# A nanobody against the probable Fe(2+)-trafficking protein

The starting design was a 118-residue nanobody that sat across a loop and a neighbouring helix of its target, the probable Fe(2+)-trafficking protein.

Target sequence: MQRIIFCEYEQRDTEGLDFVPYPGELGQKIFACIGKVGWAAWLVHQTMLINENRLSPRNPSHRAFLEEELNKFLFERRVAKPEGYIEPDA

Starting nanobody: EVQLVESGGGLVQPGRSLTLSCAASGFISNVIGMGWYRQAPGKQRELVAAILLMGINYADSVKGRFTISRDNAKNSIYLQMNSLRPEDTALYYCARERLSGYTVDSVWGQGTQVTVSS

The predicted pose of the binder on its target:
């Protein structure tokens, strides 16, 4: 049975994730509150942050930065834009 | 067409151990997570353990007893289950999550049954 949740990022009912996508309590919150499309959007944004800031998942401070950005992106509706990024029209 | 195949399930007494294995039959691109879920009759499917980009995630009910691992050369993941309890009885699925366009999707195995009973 597909699980329908209210996605806090998309602000609509949508299909929830099949996997808890992140460790700990934050992972449970994401699983409950973020749909597949919202999570995919974060993953694309995370890749951009990693590439633009030359981050390593092995580095604890880089992981902390990414976790802070995750919360902003998914739940606070704020995103960090990489230097030089230009938003596409509409 | 990539398939995930679980093995290693069975009937065991409480307190015993089992090792589950899951092999993929081919390449899966854009994998962002891989792990184990379980479903007992009449219950929702729940996370057991997953290897994610940002770390390994275990269900609270299995921490300290179960260990997930991977062997990239064999394209496989494993679940070492120690100190098994009757409440661990379930159908255990392996899965891999991938980024696919503007969404994520999962590739699931058929499952392997674990039954813990005296």
């Amino acid at each position: 049975m597909q699980r329908i949740i209210f996605c806090e990022y998309e602000q609509r009912d949508t299909e929830g994730l099949d996997f808890v996508p992140y460790p700990g309590e934050l992972g449970q919150k994401i699983f409950a509150c973020i749909g597949k499309v919202g999570w995919a959007a974060w993953l694309v944004h995370q890749t951009m942050l990693i590439n633009e800031n030359r981050l390593s998942p092995r580095n604890p401070s880089h992981r902390a930065f990414l976790e802070e950005e995750l919360n902003k992106f998914l739940f606070e509706r704020r995103v960090a834009k990489p230097e030089g990024y230009i938003e596409p029209d509409a | 067409e990539v398939q995930l195949v679980e093995s290693g399930g069975g009937l065991v007494q409480p307190g015993r151990s089992l090792t589950l294995s899951c092999a993929a039959s081919g390449f899966i691109s854009n994998v962002i997570g891989m792990g184990w879920y379980r479903q007992a009759p009449g219950k929702q499917r729940e996370l057991v353990a997953a290897i994610l980009l940002m770390g390994i995630n275990y269900a609270d009910s299995v921490k300290g007893r179960f260990t997930i691992s991977r062997d990239n050369a064999k394209n496989s993941i494993y679940l070492q289950m120690n100190s098994l309890r009757p409440e661990d009885t379930a159908l255990y699925y392996c899965a891999r999550e991938r980024l696919s366009g503007y969404t994520v999707d999962s590739v699931w195995g058929q499952g392997t049954q674990v039954t813990v009973s005296s």

Numbering runs sequentially along each chain, not by an antibody scheme. Nanobody residues Y37, A95, E97 and W108 gathered around F19 in the target loop. CDR2 lay against target P21 and Y22, while CDR3 reached K36, A40 and L43 on the target helix. All structures and binding changes here are computational predictions, not observations. Each trial edited the best design so far, called the reference.

## CDR3 and the target helix

Trial 1 made L99W/Y102W. L99 had rested on target A40 and L43, and Y102 had grazed V37 and A40. The modelled interface deteriorated. W99 additionally reached target V44, but binder Y37 lost its hydrogen bond to the target D18 backbone, suggesting that the added bulk disturbed the seating.

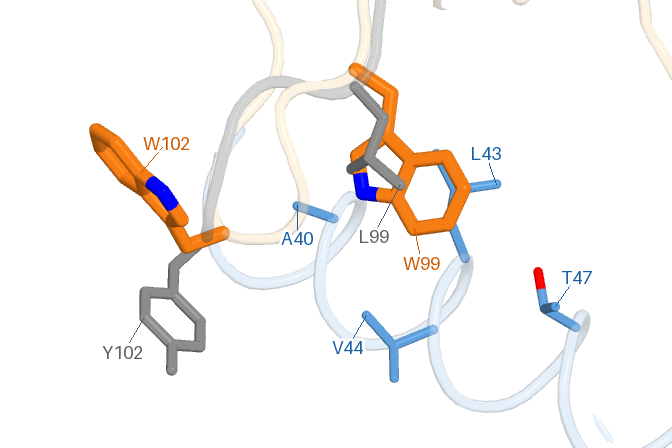
L99W/Y102W near target A40, L43 and V44, with old side chains gray, new ones orange and target residues blue. The close-ups each come from a single predicted structure, whose polar contacts are dashed; the text goes by what most predictions agree on, which may be fewer bonds.

Trial 2, M34S/E97A, shortened two residues beside target F19, which M34 had brushed and E97 had pressed against. Predicted affinity stayed about the same, and neither edit was kept. A97 still met F19 while S34 made no steady contact, so neither long side chain seemed essential at this stage.

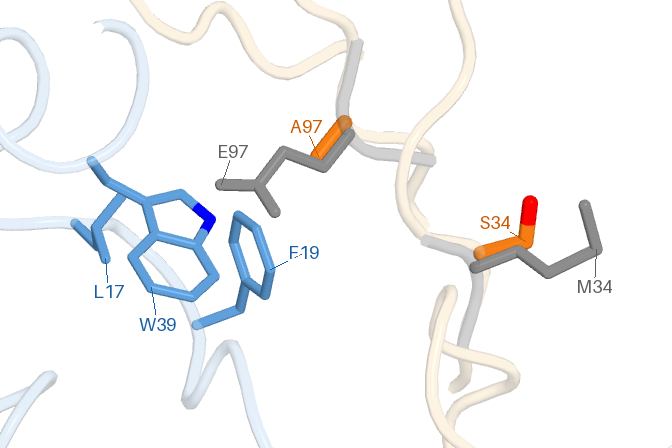
M34S/E97A beside target L17, F19 and W39.

In trial 3, G55P/T103D, G55 had skimmed target P23, and T103 had skimmed K36, V37 and A40. The pair was expected to hurt badly. No reliable binding arrangement emerged, leaving no contacts to explain why.

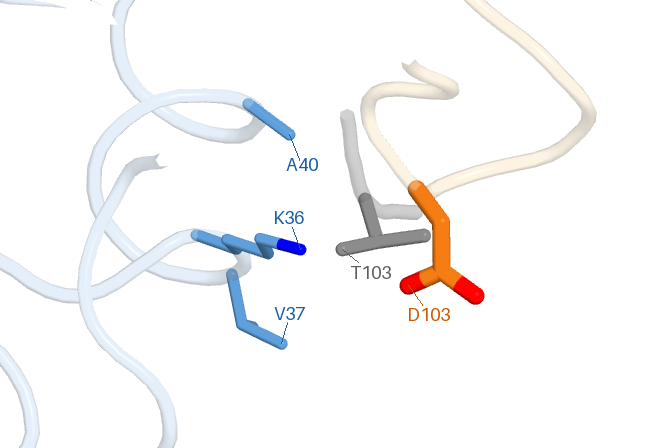
T103D, overlaid on the reference pose, near target K36, V37 and A40.

Trial 4 introduced S100R/V104I. S100 had lacked a steady partner, and V104 had touched target K36 and A40. The edits were expected to enhance affinity, and the variant became the reference. R100 remained free of the target, whereas I104 added target W39. Its extra methyl group plausibly filled space against the helix, although neither edit was tested alone.

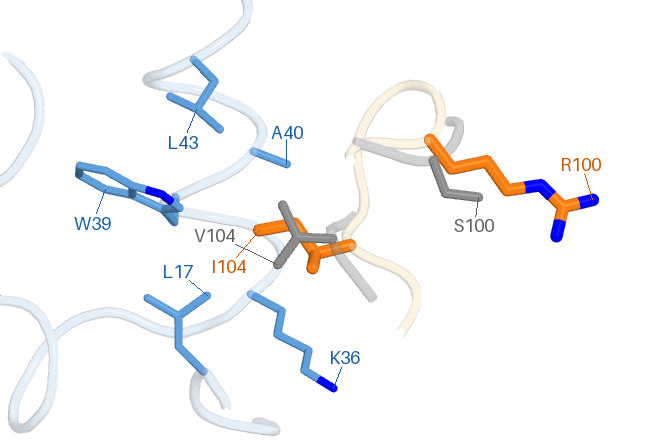
S100R/V104I with target K36, W39 and A40.

Trial 5, L99W/I104Y, replaced the leucine on target A40 and L43 and the isoleucine on K36, W39 and A40. The modelled interface deteriorated sharply. The nanobody shifted, with W99 taking over the helix patch and Y104 only grazing target D18 and F19. Two large rings probably could not share that surface.

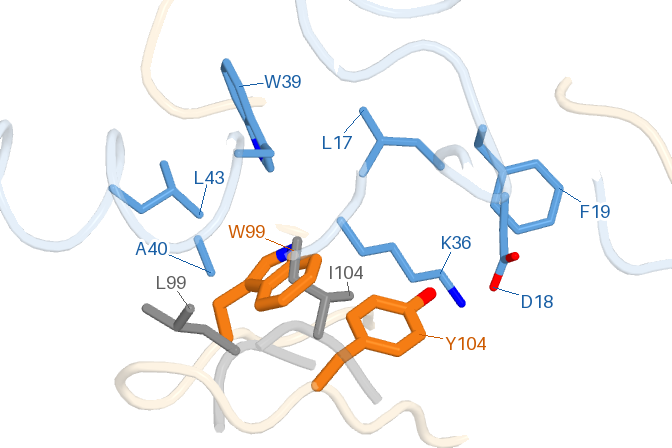
L99W/I104Y among target D18, F19, K36, W39 and L43.

## The target loop and its flanks

Trial 6 made M54N/E97T. M54 had leaned on target Y22, while E97 by now contacted D18 and F19 and hydrogen-bonded to the D18 backbone. The edits were expected to reduce affinity greatly, and the nanobody could not be placed with confidence. Shorter polar side chains may have served neither site.

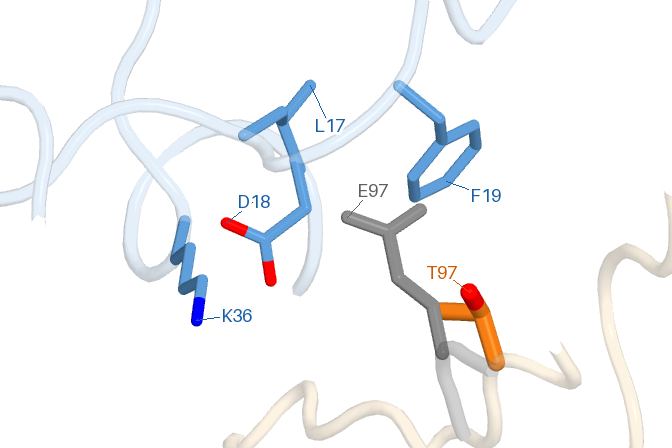
E97T near target L17, D18 and F19.

Trial 7, M54G/N57V, changed the same methionine on target Y22 and an asparagine that brushed target V20. This was expected to hurt severely. No dependable complex was predicted, so lost nonpolar contact at position 54 is only a possible cause.

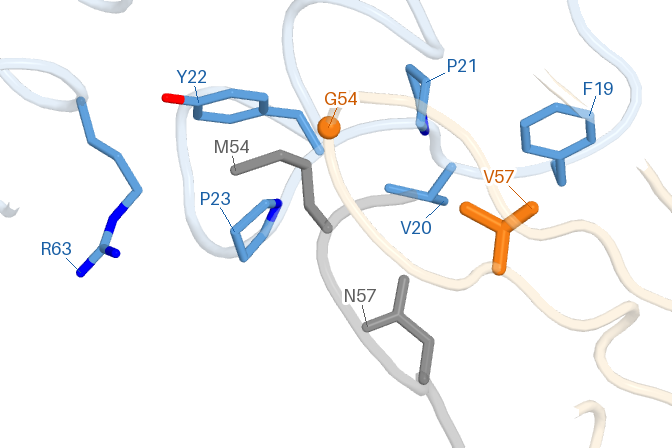
M54G/N57V along target V20, P21, Y22 and P23.

In trial 8, E97Q/Y102G, the glutamate had engaged target D18 and F19, and the tyrosine had lain on V44. The modelled interface deteriorated. Q97 retained only F19, G102 skimmed the helix, and binder Y37 lost its hold on D18. Weaker anchoring to the loop backbone was a likely cause.

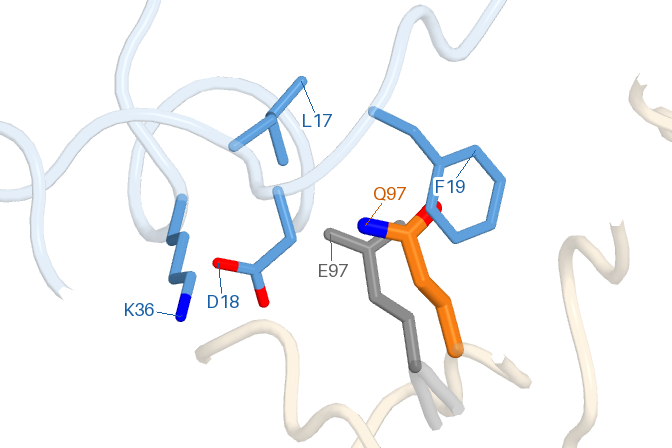
E97Q beside target L17, D18 and F19.

Trial 9 tried L99P/Y102G, replacing side chains that covered target A40, L43 and V44. The modelled interface improved, and both edits were carried forward. The new residues hardly met the helix, but binder E97 gained a hydrogen bond to the target F19 backbone, and I104 reached target L17. Proline and glycine may have reshaped CDR3 favourably. Since trial 8 shared Y102G, the difference between the two lay in the accompanying edits.

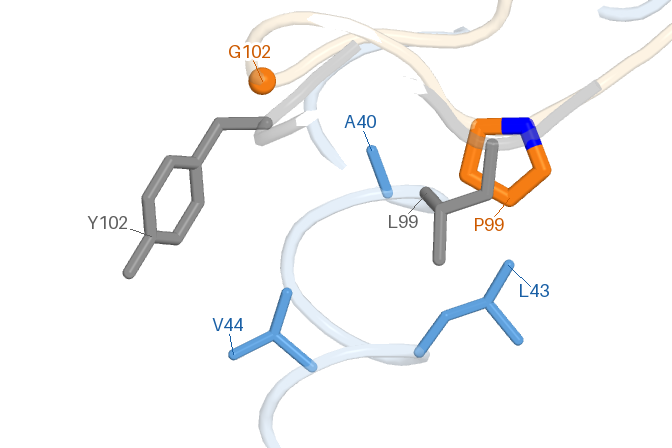
L99P/Y102G facing target A40, L43 and V44.

Trial 10 made G33A/E97H. G33 had grazed target F19, and E97 had contacted L17 and bonded to the backbone of D18 and F19. The pair was expected to reduce affinity. Both new residues met F19, but the nanobody moved and position 97 lost its hydrogen bonds, which a histidine ring perhaps could not reproduce.

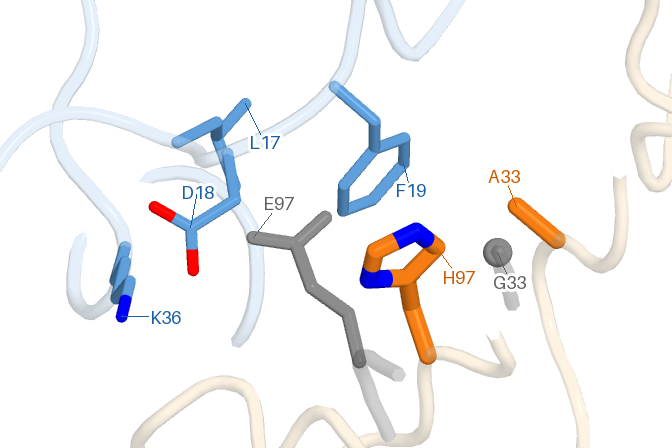
G33A/E97H around target D18 and F19.

Trial 11, G33V/E97D/S106I, altered the same two loop contacts along with S106, which had hydrogen-bonded to target D18 and K36. The combination was expected to hurt greatly, and gave no trustworthy placement. Crowding near F19 and lost polar bonds were both possible reasons.

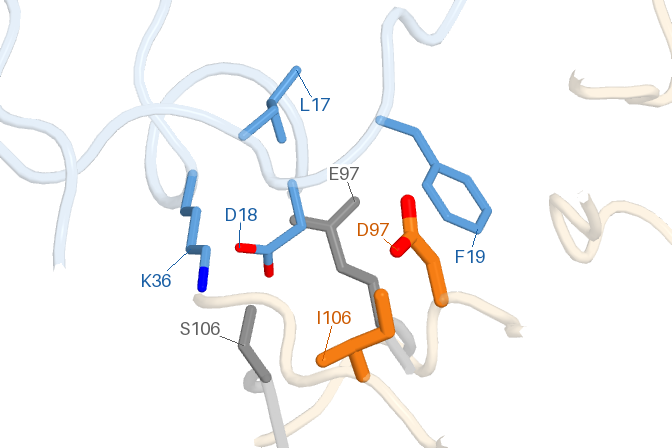
E97D/S106I near target D18, F19 and K36.

## Around F19 and the adjoining surfaces

Trial 12 introduced G33A/M34T/M54F. G33 and M34 had lightly touched target F19, and M54 now lay on Y22 and P23. The edits were expected to help, and all three entered the reference. A33 settled against F19, T34 stayed peripheral, and F54 spanned target V20 through P23. A methyl group beside F19 and a flat ring along the prolines probably improved the fit, though their shares were not separated.

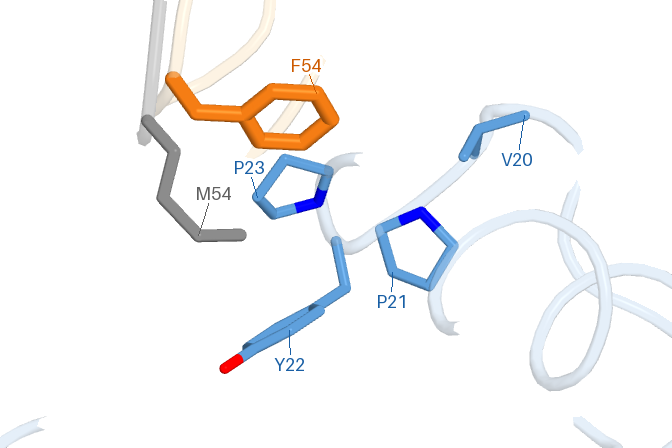
M54F against target V20, P21, Y22 and P23.

In trial 13, A95Y/P99V, A95 had sat against target F19 and P99 had just reached L43. The modelled interface deteriorated markedly. Y95 still met F19, and V99 touched target A40 and L43, but the nanobody shifted and its A33 and L47 lost F19. Tyrosine probably overfilled the pocket.

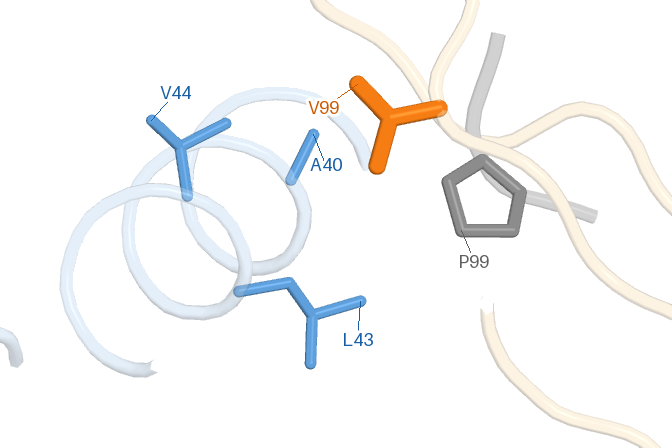
P99V beside target A40, L43 and V44.

Trial 14, F54L/I104V, exchanged the ring spanning target V20 through P23 and the isoleucine touching L17, K36, W39 and A40. It was expected to reduce affinity substantially. L54 kept only Y22 and P23, and V104 only L17 and K36, suggesting that both were too small to cover their patches.

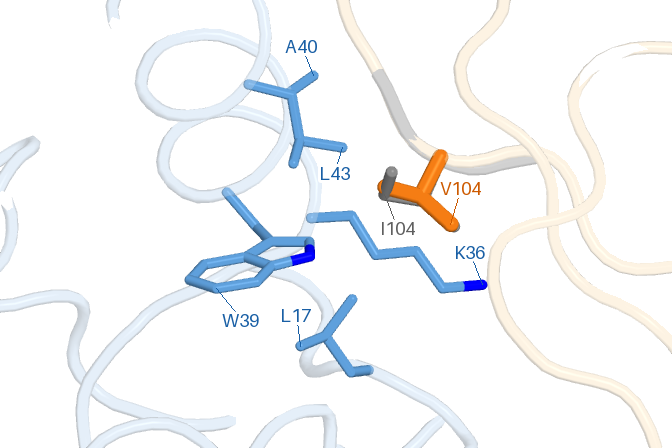
I104V with target L17, K36, W39 and A40.

Trial 15 made I104Y/S106D, where I104 had bridged target L17 and the helix, and S106 had bonded to D18 and K36. The pair was expected to hurt badly, with no convincing bound arrangement. Tyrosine may have been too bulky, and aspartate may have repelled D18.

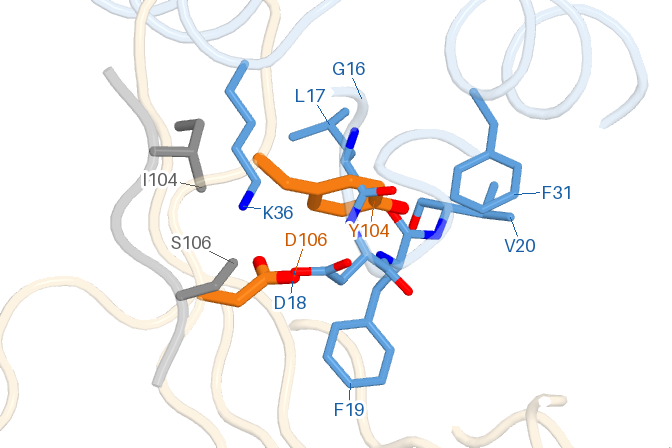
I104Y/S106D, overlaid on the reference pose, near target L17, D18 and K36.

Trial 16, A33D/F54I/S106T, changed the contacts with target F19, with V20 through P23, and with D18 and K36, respectively. The modelled interface deteriorated greatly. D33 placed a charge against F19, probably at a cost in shedding water. I54 reached target R63 but missed V20 and P21, and T106 bonded to D18 but not K36.

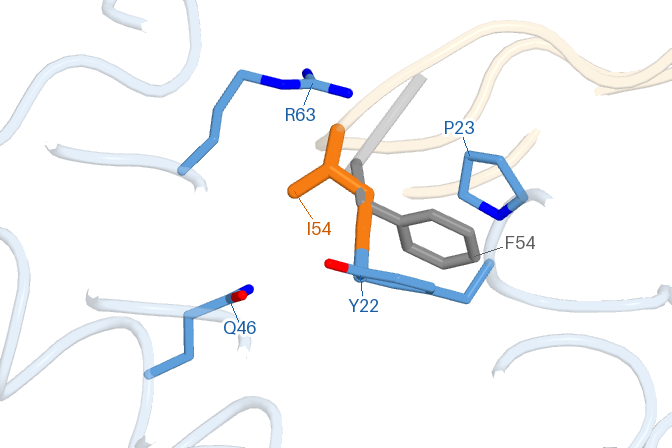
F54I near target Y22, P23 and R63, with the reference overlaid on the new pose.

Trial 17 made T34S/F54M/I104V. T34 had brushed target F19, F54 had covered V20 through P23, and I104 had joined L17 to the helix. The edits were expected to reduce affinity. S34 remained marginal, M54 kept only P23, and V104 lost target W39 and A40, again pointing to reduced nonpolar coverage.

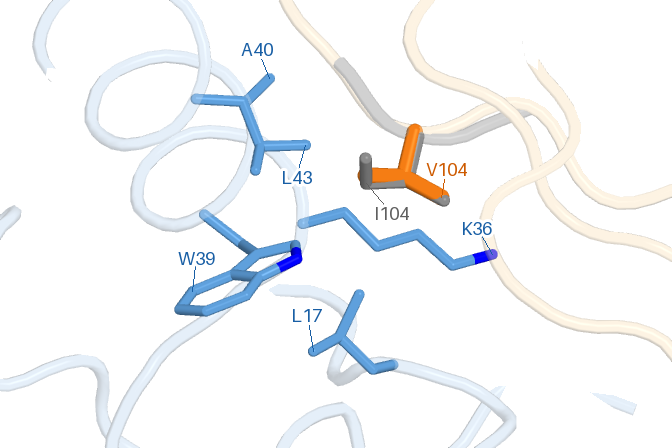
I104V facing target L17, K36, W39 and A40.

## The interface as a whole

The best design came from trial 12 and carried G33A/M34T/M54F/L99P/S100R/Y102G/V104I. Its interface was modelled with confidence, and together the edits were expected to enhance affinity greatly over the start.

Best design: EVQLVESGGGLVQPGRSLTLSCAASGFISNVIATGWYRQAPGKQRELVAAILLFGINYADSVKGRFTISRDNAKNSIYLQMNSLRPEDTALYYCARERPRGGTIDSVWGQGTQVTVSS

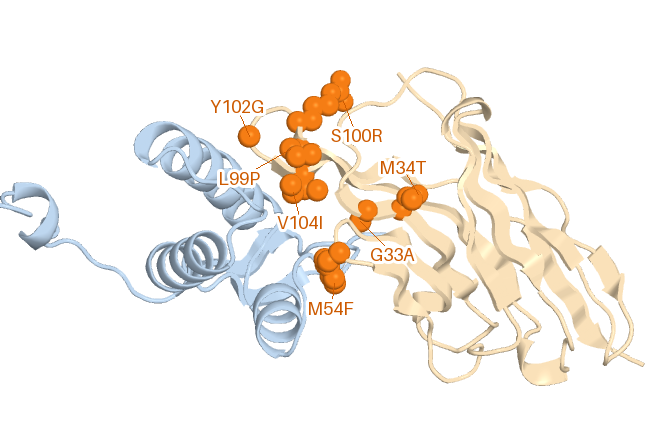
The whole complex, with the target pale blue, the nanobody pale orange and side chains changed from the start as orange spheres.

The predictions favoured a binder that enclosed target F19 with A33, Y37, L47, A50, L52 and A95, keeping positions 33 and 95 small and nonpolar. On either side they preferred an aromatic ring at 54, along target V20 through P23, and isoleucine at 104, between target L17 and the helix. Proline at 99 with glycine at 102 suited CDR3 despite making little contact.

Hydrogen bonds completed the favoured interface, from binder Y37 and E97 to the loop backbone and from S106 to target D18 and K36. E97 lay near the like-charged D18 and seemed dispensable early, but once it bonded to the backbone, every variant replacing it fared worse. The predictions disfavoured designs with large rings at 95, 99 or 104, charge at 33, smaller residues at 54 or 104, or replacements for S106, although each was tested only alongside other edits.